# Questions about a minibinder for an ESAT-6-like protein

The target is an ESAT-6-like protein from Eubacteriales, possibly a single domain of it. Its site is a long, largely hydrophobic helical surface, against which the 70-residue binder lays two helices.

Target sequence: MNIKVDLTQLGETIKVYDTAVNDIKTAFSDLDSAINTLKSTDWKSGASRQYFSTYDDSWKQNMIRQQEILEHLKSCLEYARTEYEAVYGKVNTLGQNI

Starting binder: SEEALEKVEEATDDFFDLVEKQLKKLMKAVEDDGSGDEAEVLEALSKINAKAKKFERKQLKKLKEAMEEE

This is the structural model for those sequences.
């Protein structure tokens, strides 16, 4: 019971990660589109050019990196789930054969 | 244009509010299954996100002020 409940909880946590990453990617894509639309207007000022340079060179990359970290954390949980399933399957089989 | 800048402001608020909401959900889910190391990383990301939100809002305020002085 506890083994099955723990694996079920881990599976649900992985689903929460997957939904969160996809929603964050969509929201960031919408933000990036809005910034690119602003960039495409005829408005040219020192302030706007500095803003776009900071976005392109730093800020955007930092947001992408945050998304990559979340995907990595999800992958760690997926790896752990696979390891637990393999171990618990072997233990349960041995227990039944006794 | 002013309309395009307003859409950037709206999308910025939507993005950072979503990130904060999702990081809180993830921290709770990870702590419920006992993954303490991942919860610490998520908390660090939440603090970074809060700082990034303040930075971006400050940058957008400067941009809006520059637009109004054209």
């Amino acid at each position: 019971m506890n083994i099955k409940v723990d694996l079920t909880q881990l599976g649900e946590t992985i689903k929460v990660y997957d939904t969160a990453v996809n929603d964050i990617k969509t929201a960031f894509s919408d933000l990036d589109s809005a910034i690119n639309t602003l960039k495409s207007t005829d408005w040219k000022s020192g302030a706007s050019r500095q803003y776009f340079s900071t976005y392109d060179d730093s800020w955007k990359q930092n947001m992408i990196r945050q998304q990559e970290i979340l995907e990595h954390l999800k992958s760690c949980l997926e790896y752990a789930r696979t390891e637990y399933e393999a171990v618990y399957g072997k233990v349960n089989t041995l227990g039944q054969n006794i | 244009s002013e309309e395009a800048l307003e859409k950037v402001e709206e999308a910025t608020d939507d993005f950072f509010d979503l990130v904060e909401k999702q990081l809180k959900k993830l921290m709770k889910a990870v702590e419920d299954d006992g993954s303490g190391d991942e919860a610490e990383v998520l908390e660090a990301l939440s603090k970074i996100n809060a700082k990034a939100k303040k930075f971006e809002r400050k940058q957008l305020k400067k941009l809006k002020e520059a637009m109004e002085e054209e």

All structures and outcomes here are computed rather than measured, with each change's effect inferred from a predicted complex. Each step alters the best binder so far, called the reference.

## 1. T12->I + V30->L

Does predicted binding go down after T12->I + V30->L?

Result: Yes, sharply. In the binder's first helix, I12 rests against target L31, which threonine only grazed, while position 30 trades target Y17 for L77. Farther away, binder E56 and L60 lose their packing against target Y51. The larger side chains may disturb the fit, but neither can be blamed alone.

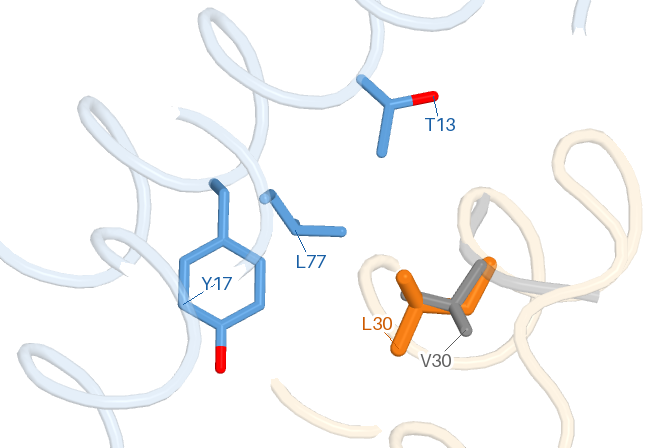
V30->L beside target T13, Y17 and L77, with the old side chain gray, the new one orange and the target's residues blue. Here and below, any dashes link polar atoms that lie close in one sampled model; the discussion ignores those that don't recur across predictions.

## 2. L45->H + M67->L

Does L45->H + M67->L tend to improve or spoil modelled binding?

Result: It spoils it badly. In the second helix, H45 hydrogen-bonds to target Q66 and keeps L70, but gives up leucine's contact with I69. Binder position 67 lets go of target W43. A polar ring may suit this greasy patch poorly, though either change could be responsible.

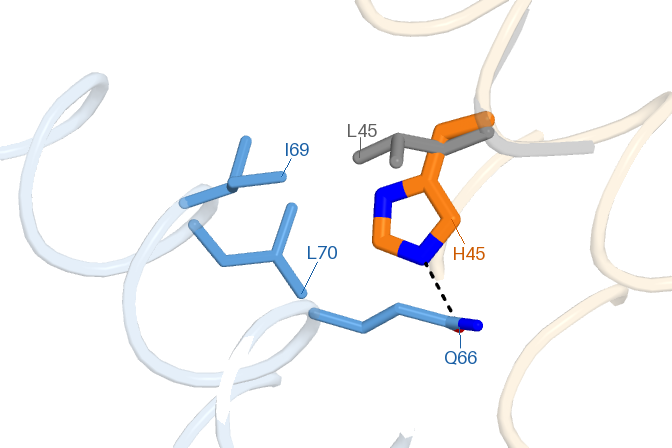
L45->H with target Q66, I69 and L70.

## 3. L5->V + L63->N

How does L5->V + L63->N compare with the reference in predicted affinity?

Result: It falls short. Binder V5 keeps target L38 and adds W43. Late in the second helix, N63 hydrogen-bonds to target S48 but loses leucine's packing on the target's Y51 ring. The polar bonds may not repay that loss, although asparagine is not tested alone.

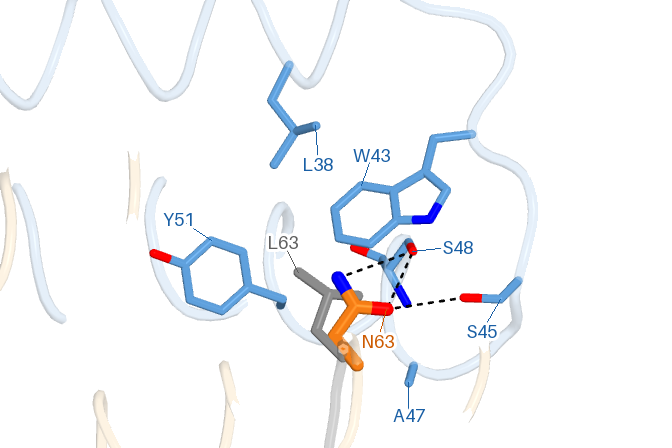
L63->N with target W43, A47, S48 and Y51.

## 4. A4->E + L63->M

Would A4->E + L63->M be expected to mature affinity?

Result: No, it erodes it severely. Near the binder's start, E4 keeps target L38 and adds T41, while M63 touches the same target residues as leucine. Binder E70 loses its hydrogen bond to target W43, as in every step so far. These contacts do not explain so large a drop.

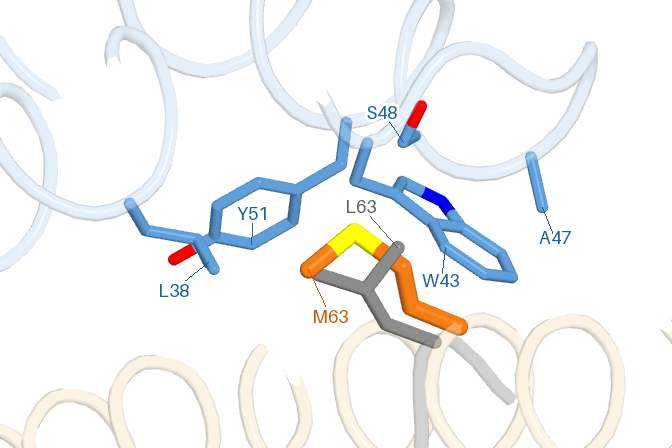
L63->M with target W43, A47, S48 and Y51.

## 5. L63->W

Is L63->W predicted to bind more strongly than the reference?

Result: No, far more weakly. Tryptophan reaches target L38 and F52 but leaves A47, and binder E70 again loses its bond to target W43. Its broad double ring may fit awkwardly here, despite touching more of the target.

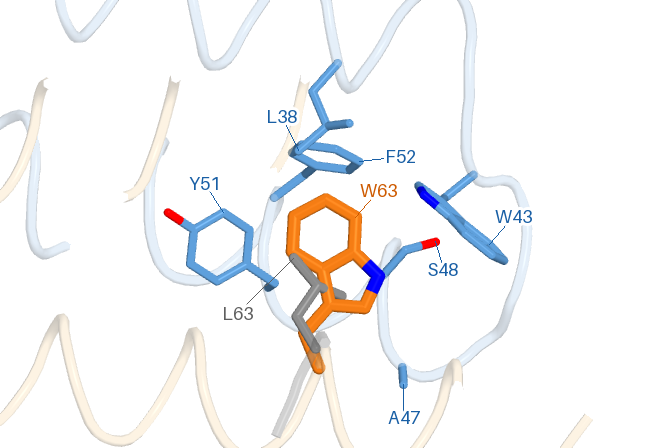
L63->W with target L38, W43, A47, Y51 and F52.

## 6. T12->Y + D32->E

Is T12->Y + D32->E a stronger or weaker binder in the prediction?

Result: Weaker. Where threonine made little contact, Y12 lies against target L31, I35 and W59 and hydrogen-bonds to Y51. Binder position 32 only skims target Q9 either way. Apart from binder E70's lost bond to target W43, the contacts suggest no cause.

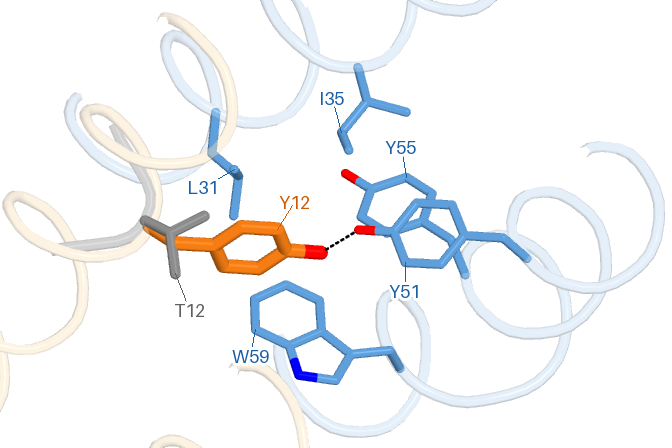
T12->Y with target L31, I35, Y51 and W59.

## 7. A52->Q

Does predicted binding go down after A52->Q?

Result: No, it goes up, and this becomes the reference. Alanine, midway along the second helix, scarcely reached target W59 and M63. Glutamine leans on target W59 and hydrogen-bonds to N62, so its length and polar tip probably suit this spot. Binder T12 and F15 also gain target W59, and binder N49 bonds to target Q66, although binder E56 releases target Y51.

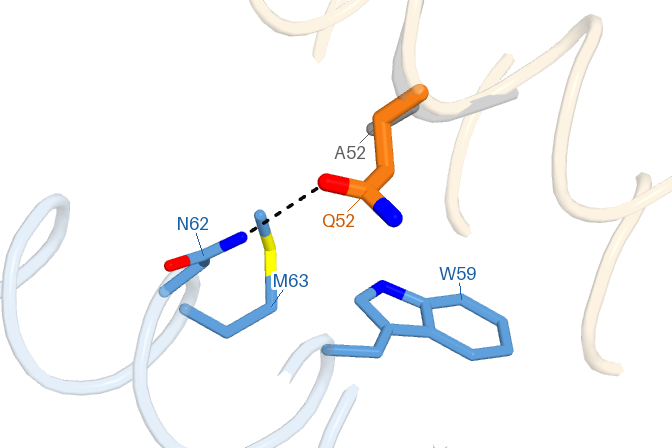
A52->Q with target W59, N62 and M63.

## 8. F15->Y + D33->I

Does F15->Y + D33->I tend to improve or spoil modelled binding?

Result: It improves it, and both changes are kept. Binder Y15 retains target A27, F28, L31 and M63 but loses W59. At the first helix's end, I33 replaces aspartate's hydrogen bond to target T13 with packing against Q9, L10, T13 and L77, plus a backbone bond to target K4. Covering that patch plausibly helps, though the credit cannot be divided. The gain comes despite binder E70 leaving target W43, so that bond appears dispensable.

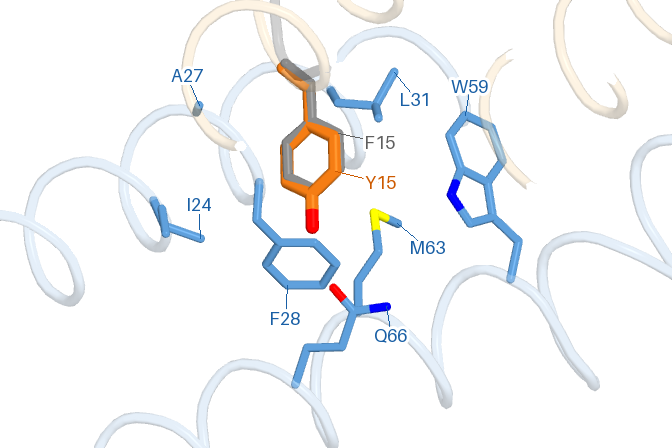
F15->Y with target A27, F28, L31, W59 and M63.

## 9. E38->A

How does E38->A compare with the reference in predicted affinity?

Result: It falls short. Glutamate, early in the second helix, hydrogen-bonded to target Y17 and lay along L73 and L77, whereas alanine merely brushes L73. Binder A29 and V30 also lose target T13 and Y17, respectively. With nothing added nearby to compensate, this end probably loosens.

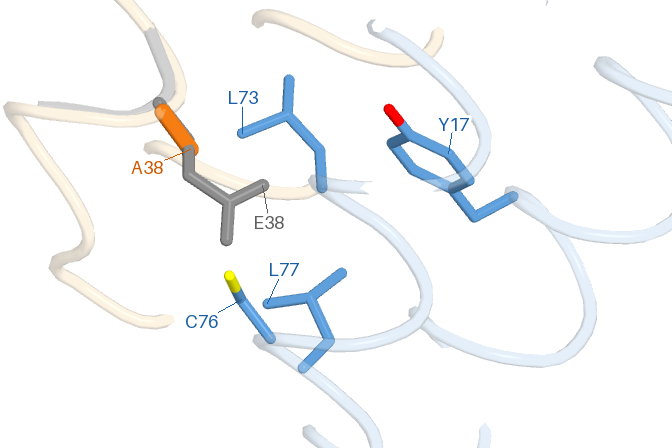
E38->A with target Y17, L73 and L77.

## 10. A29->N + A66->F

Would A29->N + A66->F be expected to mature affinity?

Result: No, it erodes it. The binder is modelled in a different placement, with position 29 leaving target T13 to hydrogen-bond to Y51. Binder F66 finds no lasting partner, where alanine grazed target S45 and A47. The new bond belongs to another arrangement, and which change prompts the move is unclear.

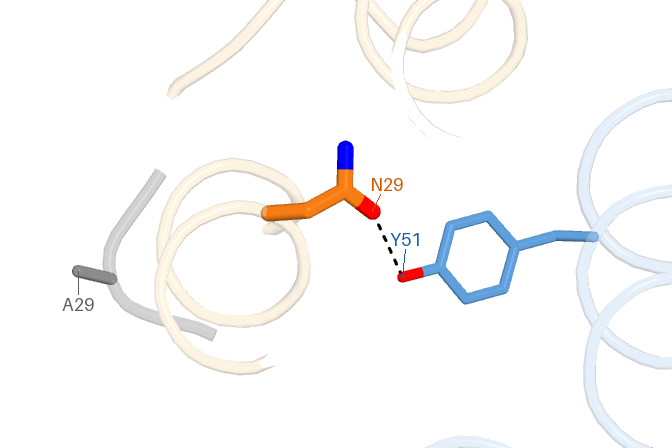
A29->N with target Y51, the old binder superimposed on the new placement.

## 11. I48->E + E70->Q

Is I48->E + E70->Q predicted to bind more strongly than the reference?

Result: Yes, and both changes carry forward. In the second helix, I48 hardly met target Q66, while E48 hydrogen-bonds to it and forms a salt bridge with target R65. Binder L45 also regains target Q66. The binder's last residue stays marginal beside target S45, making charge pairing the likelier cause, though it is not isolated.

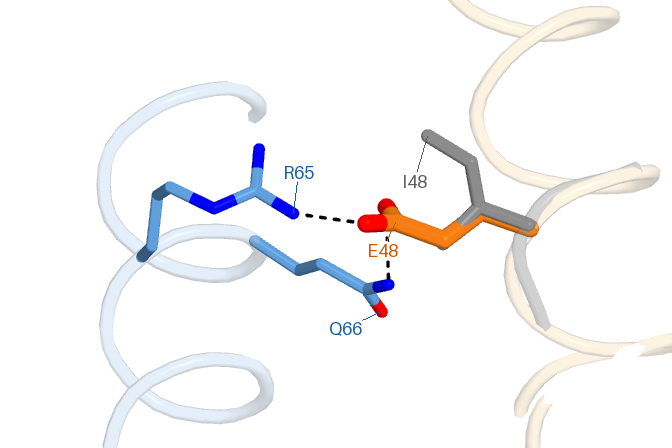
I48->E with target R65 and Q66.

## 12. L23->M + L63->Y

Is L23->M + L63->Y a stronger or weaker binder in the prediction?

Result: Neither, it is about on par, and the reference stays. Binder M23 settles onto target L70, which leucine only brushed. Binder Y63 keeps target S48 and Y51, adds L38 and F52, and hydrogen-bonds to the D42 backbone. A large ring is thus tolerated in this setting, so bulk alone may not explain the tryptophan result.

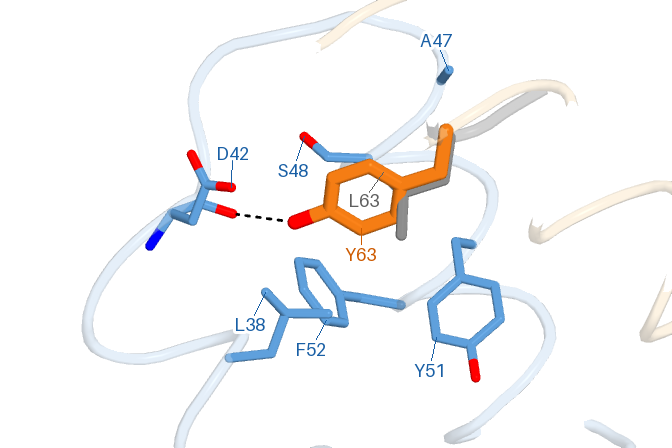
L63->Y with target L38, D42, S48, Y51 and F52.

## 13. S35->T + L42->Y

Does predicted binding go down after S35->T + L42->Y?

Result: Yes, steeply. Position 35, in the binder's connecting loop, remains without a stable partner. Binder Y42 keeps target L73 and hydrogen-bonds to target Y17, while binder E38 loses its own bond there. Binder A29 and I33 also part from target T13 and L77, respectively, suggesting that the ring crowds its neighbors.

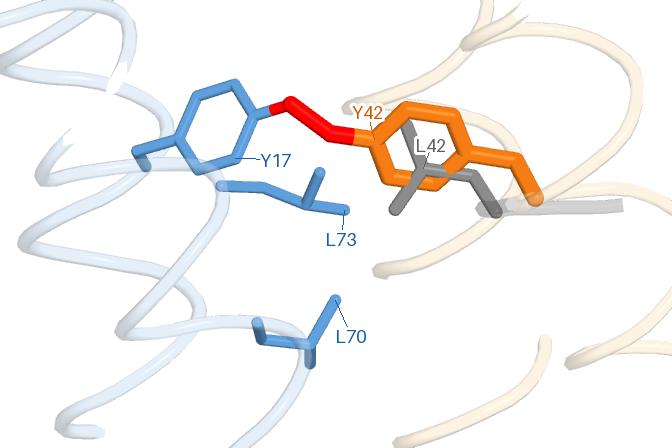
L42->Y with target Y17, L70 and L73.

## 14. S35->N

Does S35->N tend to improve or spoil modelled binding?

Result: It seems to do neither, and is not kept. Serine had no consistent contact, and asparagine only just reaches target L77. Exchanging small polar residues in this loop probably matters little.

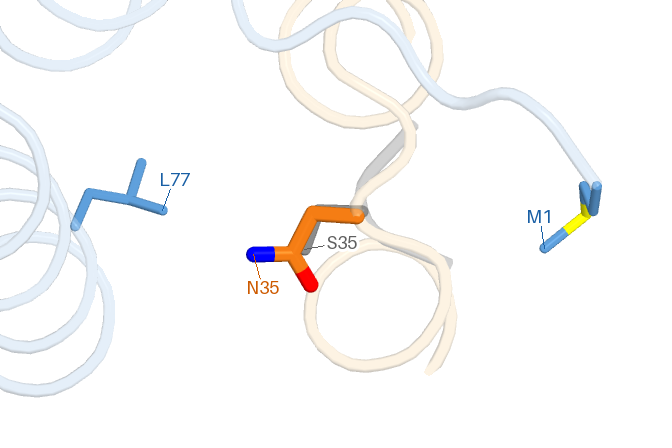
S35->N with target M1 and L77.

## 15. I33->F + E38->V

How does I33->F + E38->V compare with the reference in predicted affinity?

Result: It falls far short. Binder F33 holds target L10 and L77 but loses Q9 and T13. Binder V38 keeps target L73 but loses L77 and cannot hydrogen-bond to Y17. Both changes thin the same end of the interface, and their costs may compound.

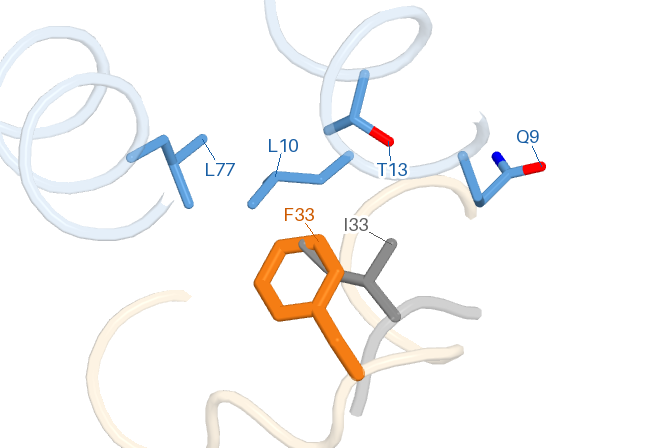
I33->F with target Q9, L10, T13 and L77.

## 16. S1->Y + K25->Q

Would S1->Y + K25->Q be expected to mature affinity?

Result: No, it erodes it. Binder S1 made a backbone hydrogen bond to target T41, whereas tyrosine only skims L38 and T41. Binder position 25 stays at the fringe of target V16, and binder L45 loses target Q66. A less secure chain end is one possible cause.

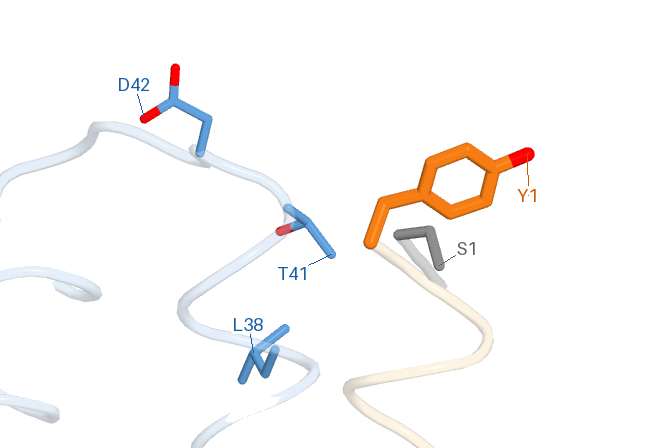
S1->Y with target L38, T41 and D42.

## 17. S35->H + E38->V

Is S35->H + E38->V predicted to bind more strongly than the reference?

Result: No, about equally, so the reference stands. Binder V38 again gives up target Y17 and L77, but H35 now reaches from the loop to cover L77. Histidine may compensate, or valine may cost little alone. Either way, the hydrogen bond to target Y17 appears not to be essential.

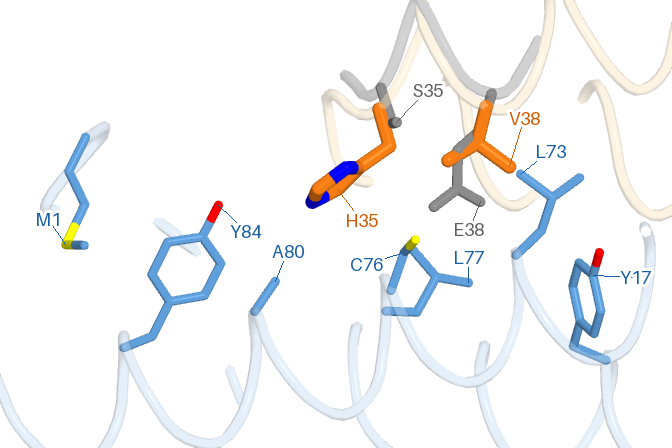
S35->H + E38->V with target Y17, L73 and L77.

## 18. L5->R

Is L5->R a stronger or weaker binder in the prediction?

Result: Neither, it is roughly level and is not adopted. Arginine largely surrenders leucine's contact with target L38, while distant binder I33 gains a backbone bond to target K4. Binder A4 and V8 still cover target L38, which may make this leucine expendable.

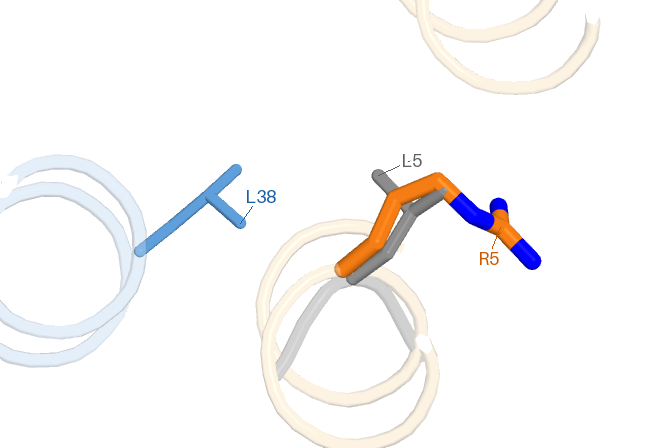
L5->R with target L38.

## Which design comes out best?

The design from step 11 does, carrying F15->Y + D33->I + I48->E + A52->Q + E70->Q. It is predicted to bind far better than the start, and its interface is modelled with confidence.

Final binder: SEEALEKVEEATDDYFDLVEKQLKKLMKAVEDIGSGDEAEVLEALSKENAKQKKFERKQLKKLKEAMEEQ

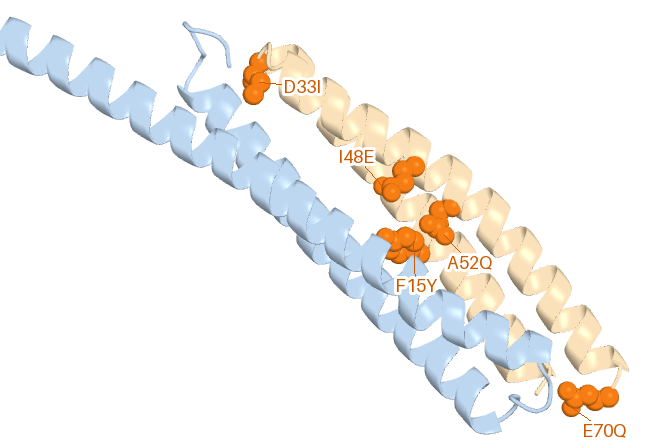
The final complex, with the target pale blue, the binder pale orange and side chains that differ from the start as orange spheres.

## What does this target want from a binder?

The predictions favor a long hydrophobic face. On the binder's first helix, V8 and A11 cover the target from L31 to L38, aromatic rings at 15 and 16 meet target F28 and W59, and L26 and V30 rest on target Y17. At binder position 33, branched, nonpolar isoleucine appears to suit the patch around target L10. On the second helix, V41, L42 and L45 cover the target from I69 to L73, while binder L60 and L63 meet target Y51.

They also favor long polar side chains alongside that face: glutamine at binder 52 against target W59, glutamate at 48 opposite target R65, and glutamate over alanine at 38, near target Y17.

They disfavor tryptophan at binder 63 and, on evidence from paired changes only, larger residues at 12, 30 and 42, histidine at 45 and phenylalanine at 33. Binder positions 5 and 35 tolerate some variation. Added contacts alone do not ensure better predicted binding, especially when existing ones are displaced.